Minibinder replacements against Mesorhizobium IalB

Target, the invasion protein IalB from Mesorhizobium: MTTNNSAGRRVLAWAIVGAAMLAAHSARADTISEVVGDWTASVEDVNTGQDQRKTCTATASAKDPDDTAWTLKVSISDGDVLPPEAYPAVTVSAEKGDFPEGEGIPAVFDVDGTKVEVTVLGEVTDTGHQWVMENDNDTSQALFAAMNDADAVTFELQDSPVASLPVGGFDDAYRQLGEWCGFPTDDVAPAE

Starting binder, 64 residues: SLEEALARFEDVKERLRQVKEELKQVGPDNAALQARRQQYEQESEEAFADFMFQRARARKEANQ

The two are predicted to dock like this:
């Protein structure tokens, strides 16, 4: 009987929180989700009376070795300016830690060794910290293009790595957002 | 040390970048390069975990 070697342990425990998100929510008319590689892509109708918006989100998650949950979220609504004129918002979140807040914080998305320099707005929320990318369209496009066939993204704050997340399948997740929220995707994720 | 752990992490990330560039030039069907890419992915994750361990130690010592 042939067995694999320890090199076959490609399953990284980071991504699995152990919580089954399986049965809490059936697919409902106002929210649809798909698992795409390391991403969960979703579309949600936000109904607050007369403000009706379809919001599309792709989220990658990991726990770091300190058991801190991190997310990388890419989001856009159908009322926003759409690609290629503008790109989805990018948000990183951490459930805990002591991190900088405020405008203009220097940060880096290190995509498999390709560094994309950005500035972020850092905030403390009820559930931890978040950083929203403050960059122009060229920088957003460069980030998404770098993630097209990426394996992982390392988030750096002020020259120090703080998180590393698996991001496999971003091209397919981005295409799914384009299908749901009605924008072309070939400038980031060209068809093969 | 923390500096050494960061240097190792950055080195493996650069090796990963280089092997992916080589794959773009020769094509994704090169099995030896794909195996090396997967090795560097694993090494990157291990190096990041070691860096995080060293950073936690350094922060604990600084907060004494």
């Amino acid at each position: 009987m042939t067995t694999n070697n320890s090199a076959g342990r490609r399953v990284l425990a980071w991504a699995i929180v152990g919580a089954a998100m399986l049965a809490a929510h059936s697919a409902r008319a106002d929210t649809i989700s798909e698992v795409v590689g390391d991403w969960t892509a979703s579309v949600e109708d936000v109904n607050t009376g007369q403000d009706q918006r379809k919001t599309c989100t792709a989220t990658a998650s990991a726990k770091d070795p300190d058991d801190t949950a991190w997310t990388l979220k890419v989001s856009i609504s159908d009322g926003d300016v759409l690609p290629p004129e503008a790109y989805p918002a990018v948000t990183v979140s951490a459930e805990k830690g002591d991190f900088p807040e405020g405008e203009g914080i220097p940060a880096v998305f290190d995509v498999d060794g390709t560094k994309v320099e950005v500035t972020v707005l850092g905030e403390v929320t009820d559930t931890g910290h978040q950083w929203v990318m403050e960059n122009d369209n060229d920088t957003s496009q460069a980030l998404f293009a770098a993630m097209n066939d990426a394996d992982a993204v390392t988030f750096e704050l002020q020259d120090s790595p703080v998180a590393s997340l698996p991001v496999g399948g971003f091209d397919d997740a981005y295409r799914q957002l384009g299908e749901w929220c009605g924008f072309p995707t070939d400038d980031v994720a060209p068809a093969e | 040390s923390l500096e050494e752990a960061l240097a190792r992490f950055e080195d493996v990330k650069e090796r990963l970048r280089q092997v992916k560039e080589e794959l773009k030039q020769v094509g994704p069907d090169n099995a030896a390069l794909q195996a090396r890419r997967q090795q560097y992915e694993q090494e990157s994750e291990e190096a990041f975990a070691d860096f995080m361990f060293q950073r936690a130690r350094a922060r604990k010592e600084a907060n004494q």

The binder's two helices lay against strands and loops of IalB. Helix 1 faced target Asp110 to Lys115, Asp149, Thr154 and Glu156, helix 2 faced target Asp64, Pro65, Asp151 and Pro161 to Ser164, and both touched Pro161. All structures and binding effects here were computed, not measured. Replacements were made in the binder, each time on the best design so far, called the parent.

Mutant 1. Lys13 to His, Phe48 to Tyr and Arg55 to Val likely made a much looser binder than the parent. Lys13 had hydrogen-bonded to target Thr154, Arg55 to the backbone of target Pro161, and Phe48 had covered target Pro65 and Pro161 to Ser164. Valine cannot make that side-chain bond, but the mutant could not be placed reliably, leaving the cause open.

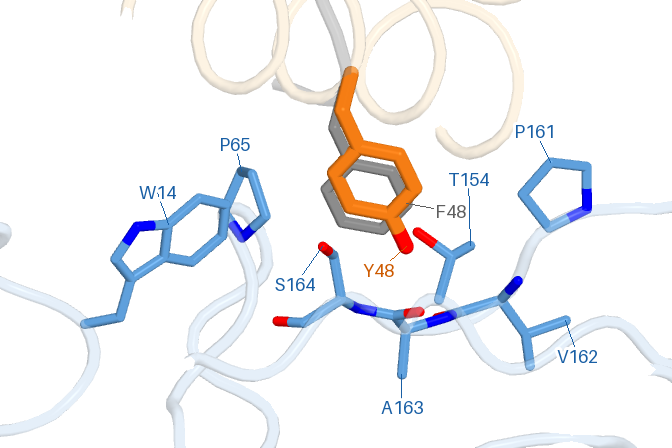
Phe48 to Tyr overlaid on the parent's pose near target Pro65 and Pro161 to Ser164, with the old side chain gray, the new orange and target residues blue. In every panel, a dashed line is a polar contact in that particular model; the text follows the consensus of the predictions, so the two can differ.

Mutant 2. The replacements were Leu6 to Asn, Glu45 to Lys and Phe48 to Arg, and the predicted hold on the target was looser. Leu6 and Phe48 had both rested against target Pro161, while Glu45 had no steady partner. No dependable pose emerged, but polar side chains plausibly suited the proline's nonpolar ring poorly.

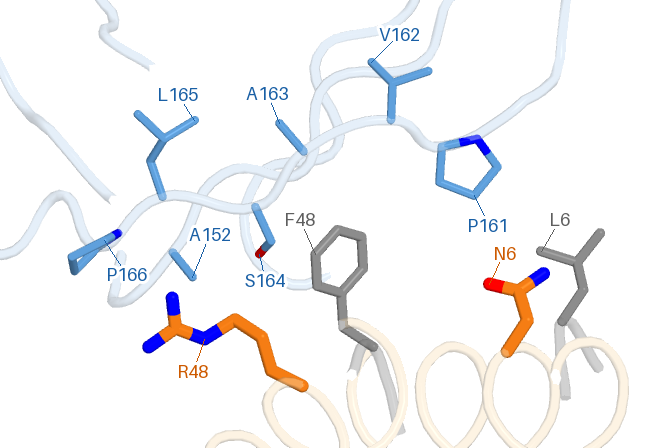
Phe48 to Arg and Leu6 to Asn, with target Ala152 and Pro161 to Pro166.

Mutant 3. Phe9 to Leu increased the binder's predicted affinity, and the mutant became the parent. Phenylalanine had touched target Thr154 and Pro161, whereas leucine kept only Pro161. The smaller side chain may have let the helix settle more comfortably, though the contacts alone did not explain the gain.

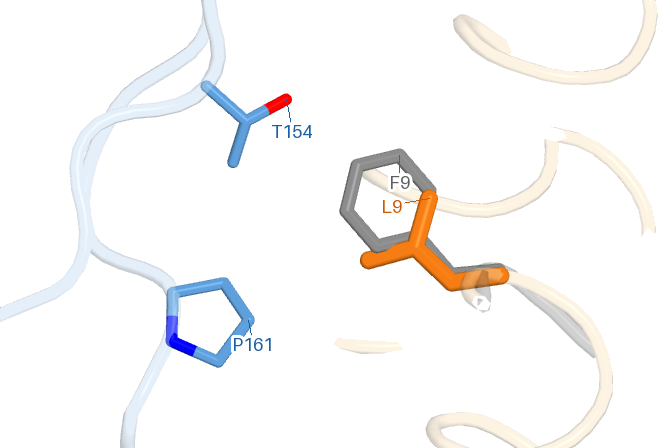
Phe9 to Leu, with target Thr154 and Pro161.

Mutant 4. With Glu10 to Arg, Met52 to Lys and Arg59 to Lys, computed affinity seemed far lower than the parent's. Glu10 had paired with target Lys115, close to the like charges of Asp110 and Glu156. Met52 had lain against target Asp64 and Pro65, and Arg59 had no lasting contact. The pose was uncertain, and no single replacement could be blamed.

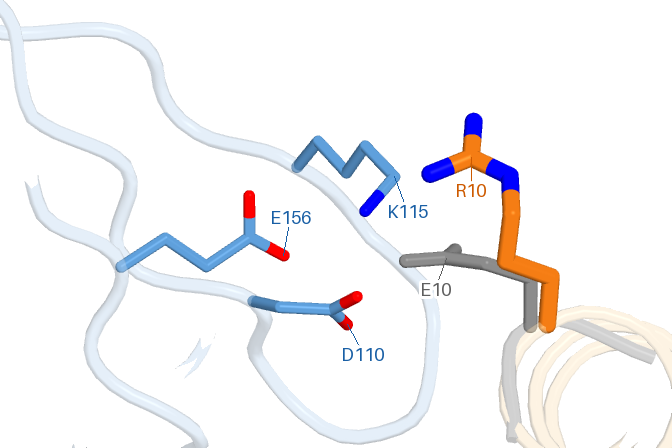
Glu10 to Arg overlaid on the parent's pose, with target Asp110, Lys115 and Glu156.

Mutant 5. Leu16 to Glu, Arg17 to Tyr and Phe48 to Met were expected to make binding much weaker. Leu16 had touched target Asp112, and Arg17 had met target Gly113 and formed a backbone-to-backbone hydrogen bond with Asp112. The new contacts were unresolved, but glutamate may have repelled that aspartate, and methionine lacked the flat face of Phe48.

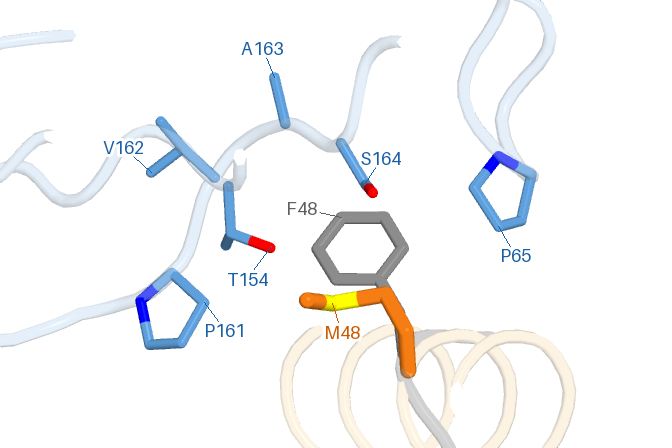
Phe48 to Met overlaid on the parent's pose, with target Pro65 and Pro161 to Ser164.

Mutant 6. Leu6 to Phe, Phe48 to Trp and Phe51 to Gln likely made a far looser binder. All three original side chains had gathered around target Pro161. Larger rings may have crowded it while glutamine removed nonpolar cover, although there was no trustworthy pose to check this against.

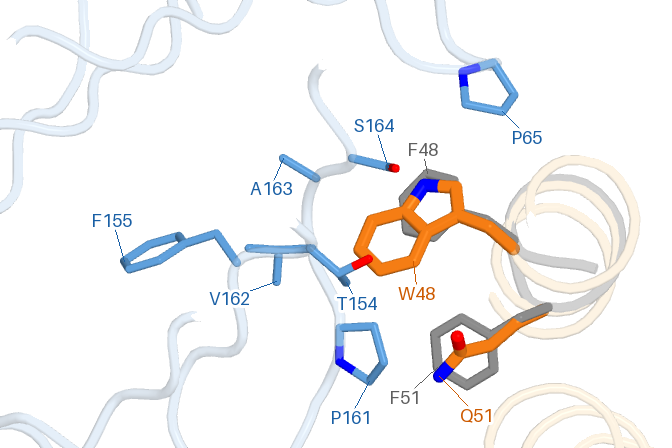
Phe48 to Trp and Phe51 to Gln overlaid on the parent's pose, with target Pro65, Phe155 and Pro161 to Ser164.

Mutant 7. The replacements were Lys24 to Arg, Phe48 to Asn and Met52 to Leu, and the modelled hold was much looser. Lys24 had only grazed target Asp149, while Phe48 and Met52 had shared target Pro65. The mutant's placement was unclear. Small, polar asparagine was the most drastic change and could hardly have covered the ring's broad footprint.

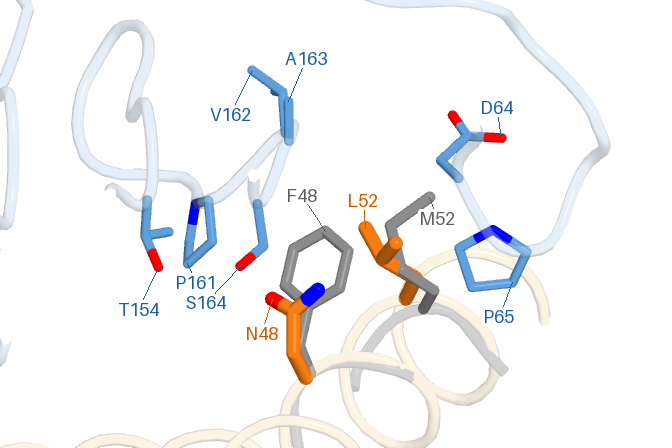
Phe48 to Asn and Met52 to Leu overlaid on the parent's pose, with target Asp64, Pro65 and Pro161 to Ser164.

Mutant 8. Glu41 to Ala, Phe48 to Asn and Phe51 to Glu sharply decreased predicted affinity. Alanine removed a like charge beside target Asp151, but any benefit was apparently outweighed by losing both aromatic rings from target Pro161. No reliable binding position was found.

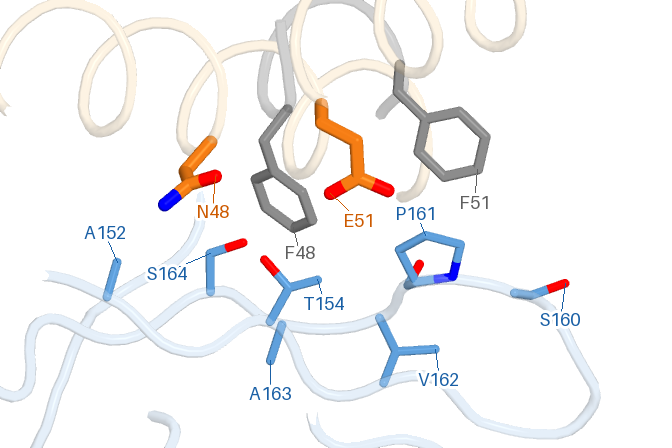
Phe48 to Asn and Phe51 to Glu, with target Thr154 and Ser160 to Ser164.

Mutant 9. With Arg17 to Lys, Lys20 to Asp and Arg55 to Tyr, modelled affinity appeared far below the parent's. Lys20 had formed a salt bridge with target Asp112 and a hydrogen bond to the Asp149 backbone. Arg55 had bonded to target Ser160 and the Pro161 backbone. The pose was doubtful, but aspartate at position 20 would probably have turned attraction into repulsion.

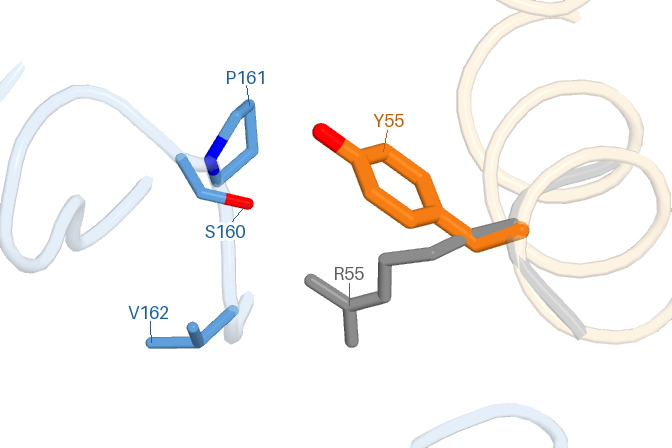
Arg55 to Tyr overlaid on the parent's pose, with target Ser160, Pro161 and Val162.

Mutant 10. There was reason to expect that Leu16 to Lys, Arg17 to Lys and Phe51 to Met made binding much weaker. The original residues had met target Asp112, Gly113 and Pro161, and the new ones could not be placed with confidence. Extra positive charge near Asp112 was not enough, perhaps because side-chain shape also mattered.

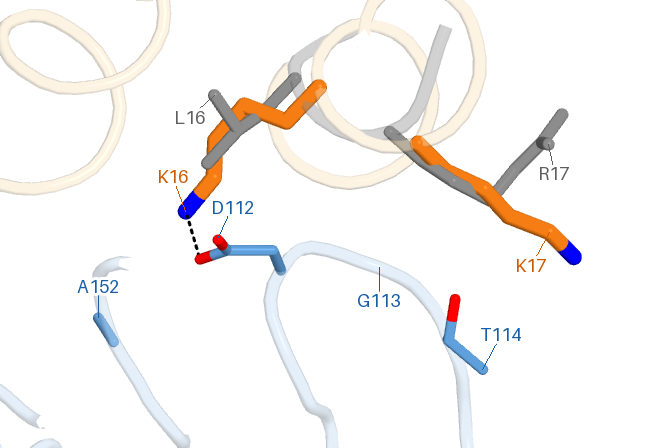
Arg17 to Lys and Leu16 to Lys, with target Asp112, Gly113 and Thr114.

Mutant 11. Lys13 to Leu, Glu41 to Val and Asp50 to Asn likely made a much tighter binder, which became the parent. Leu13 gave up lysine's hydrogen bond to target Thr154 and only brushed that residue, Asp110, Asp112 and Gly113. Val41 still touched target Asp151, now without a like charge, and position 50 had no steady contact before or after. Elsewhere, binder Arg37 gained a salt bridge with target Asp149, and Phe48 lost target Pro65. Reduced repulsion was a plausible reason for the gain, though no replacement was tested alone.

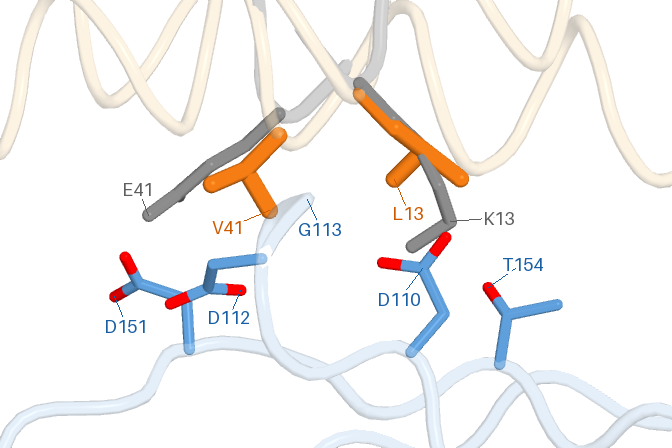
Lys13 to Leu and Glu41 to Val, with target Asp110, Asp112, Gly113, Asp151 and Thr154.

Mutant 12. The replacements were Glu10 to Arg, Asn30 to His and Ala49 to Val; the predicted hold was tighter, and all three were carried forward. Arg10 traded a salt bridge with target Lys115 for one with Glu156 and bonded to the Asp159 backbone, although it now shared a charge with nearby Lys115. Val49 rested against target Pro65, which alanine had scarcely reached, and His30 made no steady contact. Arg10 had also appeared in mutant 4, so the other replacements or the different parent probably explained that loss.

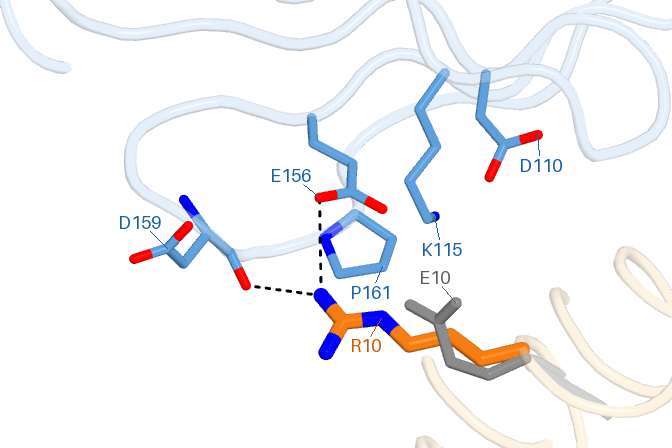
Glu10 to Arg, with target Asp110, Lys115, Glu156, Asp159 and Pro161.

Mutant 13. Arg17 to Gln, Arg37 to Met and Gln38 to Phe greatly decreased computed affinity. Arg37 had formed salt bridges with target Asp149 and Asp151, while Gln38 had only skimmed Asp151. The pose was unresolved, but removing two positive charges facing acidic loops was a likely cost.

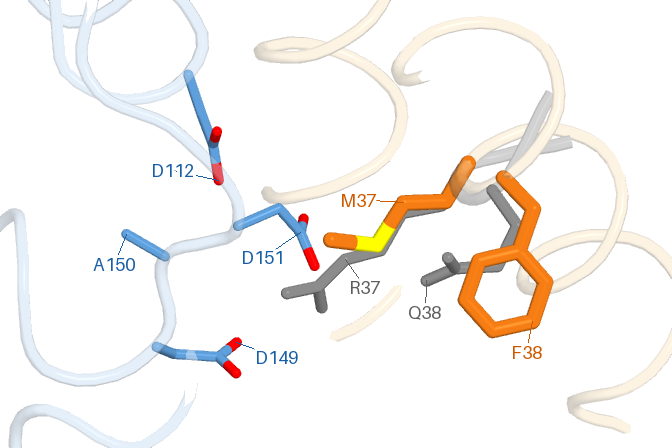
Arg37 to Met and Gln38 to Phe overlaid on the parent's pose, with target Asp112 and Asp149 to Asp151.

Mutant 14. With Leu6 to Tyr, Leu9 to Arg and Phe48 to Leu, predicted affinity seemed far lower than the parent's. All three positions had touched target Pro161, and no convincing pose remained. Altering size and charge together may have spoiled the nonpolar cluster around it.

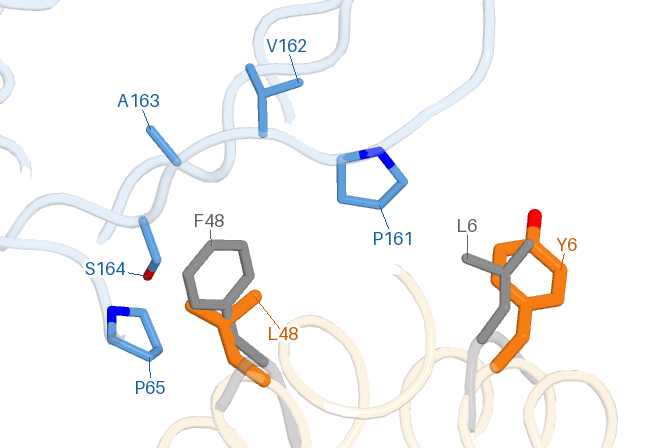
Phe48 to Leu and Leu6 to Tyr overlaid on the parent's pose, with target Pro65 and Pro161 to Ser164.

Mutant 15. Arg10 to Gln, Phe51 to Thr and Arg55 to Met were expected to weaken binding greatly. The binder adopted a different pose, in which Gln10 had no steady partner and Thr51 had left target Pro161, just grazing Ser164. Met55 lay along target Pro161 to Ala163 without arginine's hydrogen bonds, and this nonpolar contact apparently did not repay the losses.

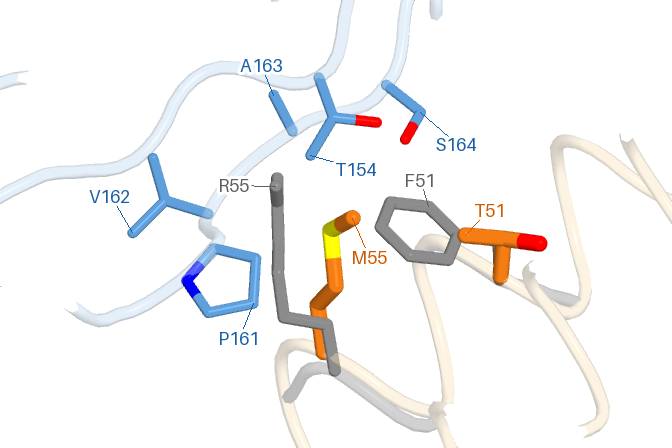
Arg55 to Met and Phe51 to Thr, with the parent overlaid on the new pose beside target Thr154 and Pro161 to Ser164.

Mutant 16. Leu13 to Ser, Val49 to Ser and Met52 to Trp likely made a looser binder. Ser13 gained hydrogen bonds to target Asp110 and the Gly113 backbone, and Trp52 reached target Asp66 as well as Asp64 and Pro65, but Ser49 nearly lost Pro65. The new bonds may merely have replaced bonds to water while nonpolar packing was given up.

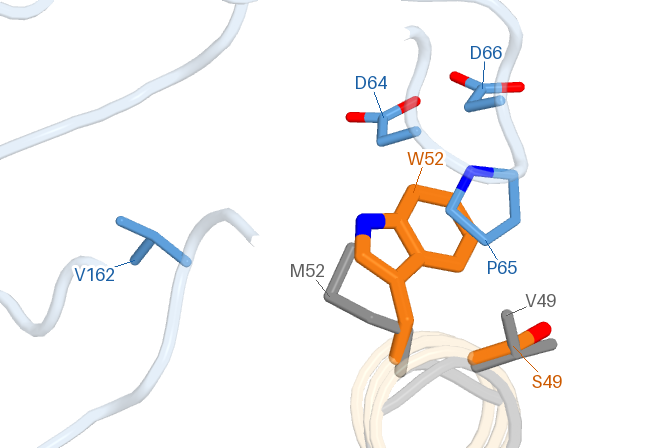
Met52 to Trp and Val49 to Ser, with target Asp64, Pro65, Asp66 and Val162.

The best design was mutant 12, with a confidently modelled interface and much stronger predicted binding than the start. It carried Phe9 to Leu, Glu10 to Arg, Lys13 to Leu, Asn30 to His, Glu41 to Val, Ala49 to Val and Asp50 to Asn.

Final binder: SLEEALARLRDVLERLRQVKEELKQVGPDHAALQARRQQYVQESEEAFVNFMFQRARARKEANQ

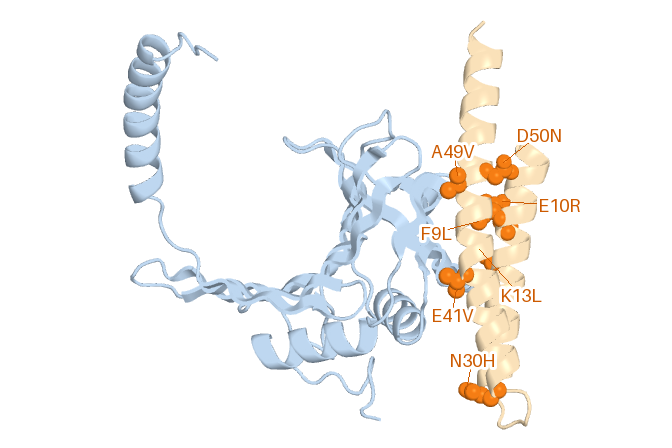
The final complex, with the target pale blue, the binder pale orange and side chains that differ from the start as orange spheres.

The predictions favored nonpolar cover for target Pro161, from binder Leu6, Leu9, Phe48 and Phe51, and for target Pro65, from Val49 and Met52. Around these they favored positive or hydrogen-bonding partners: binder Arg10 for target Glu156, Arg17 and Lys20 at the Asp112 loop, Arg37 for Asp149 and Asp151, and Arg55 for Ser160 and the Pro161 backbone. Nonpolar residues suited binder positions 13 and 41. Only Leu9 was tested alone, so the other preferences were inferred from combinations. The predictions argued against acidic side chains facing the target's aspartates, polar replacements in the nonpolar clusters, and replacing Phe48, Phe51, Arg17 or Arg55, even with similar residues.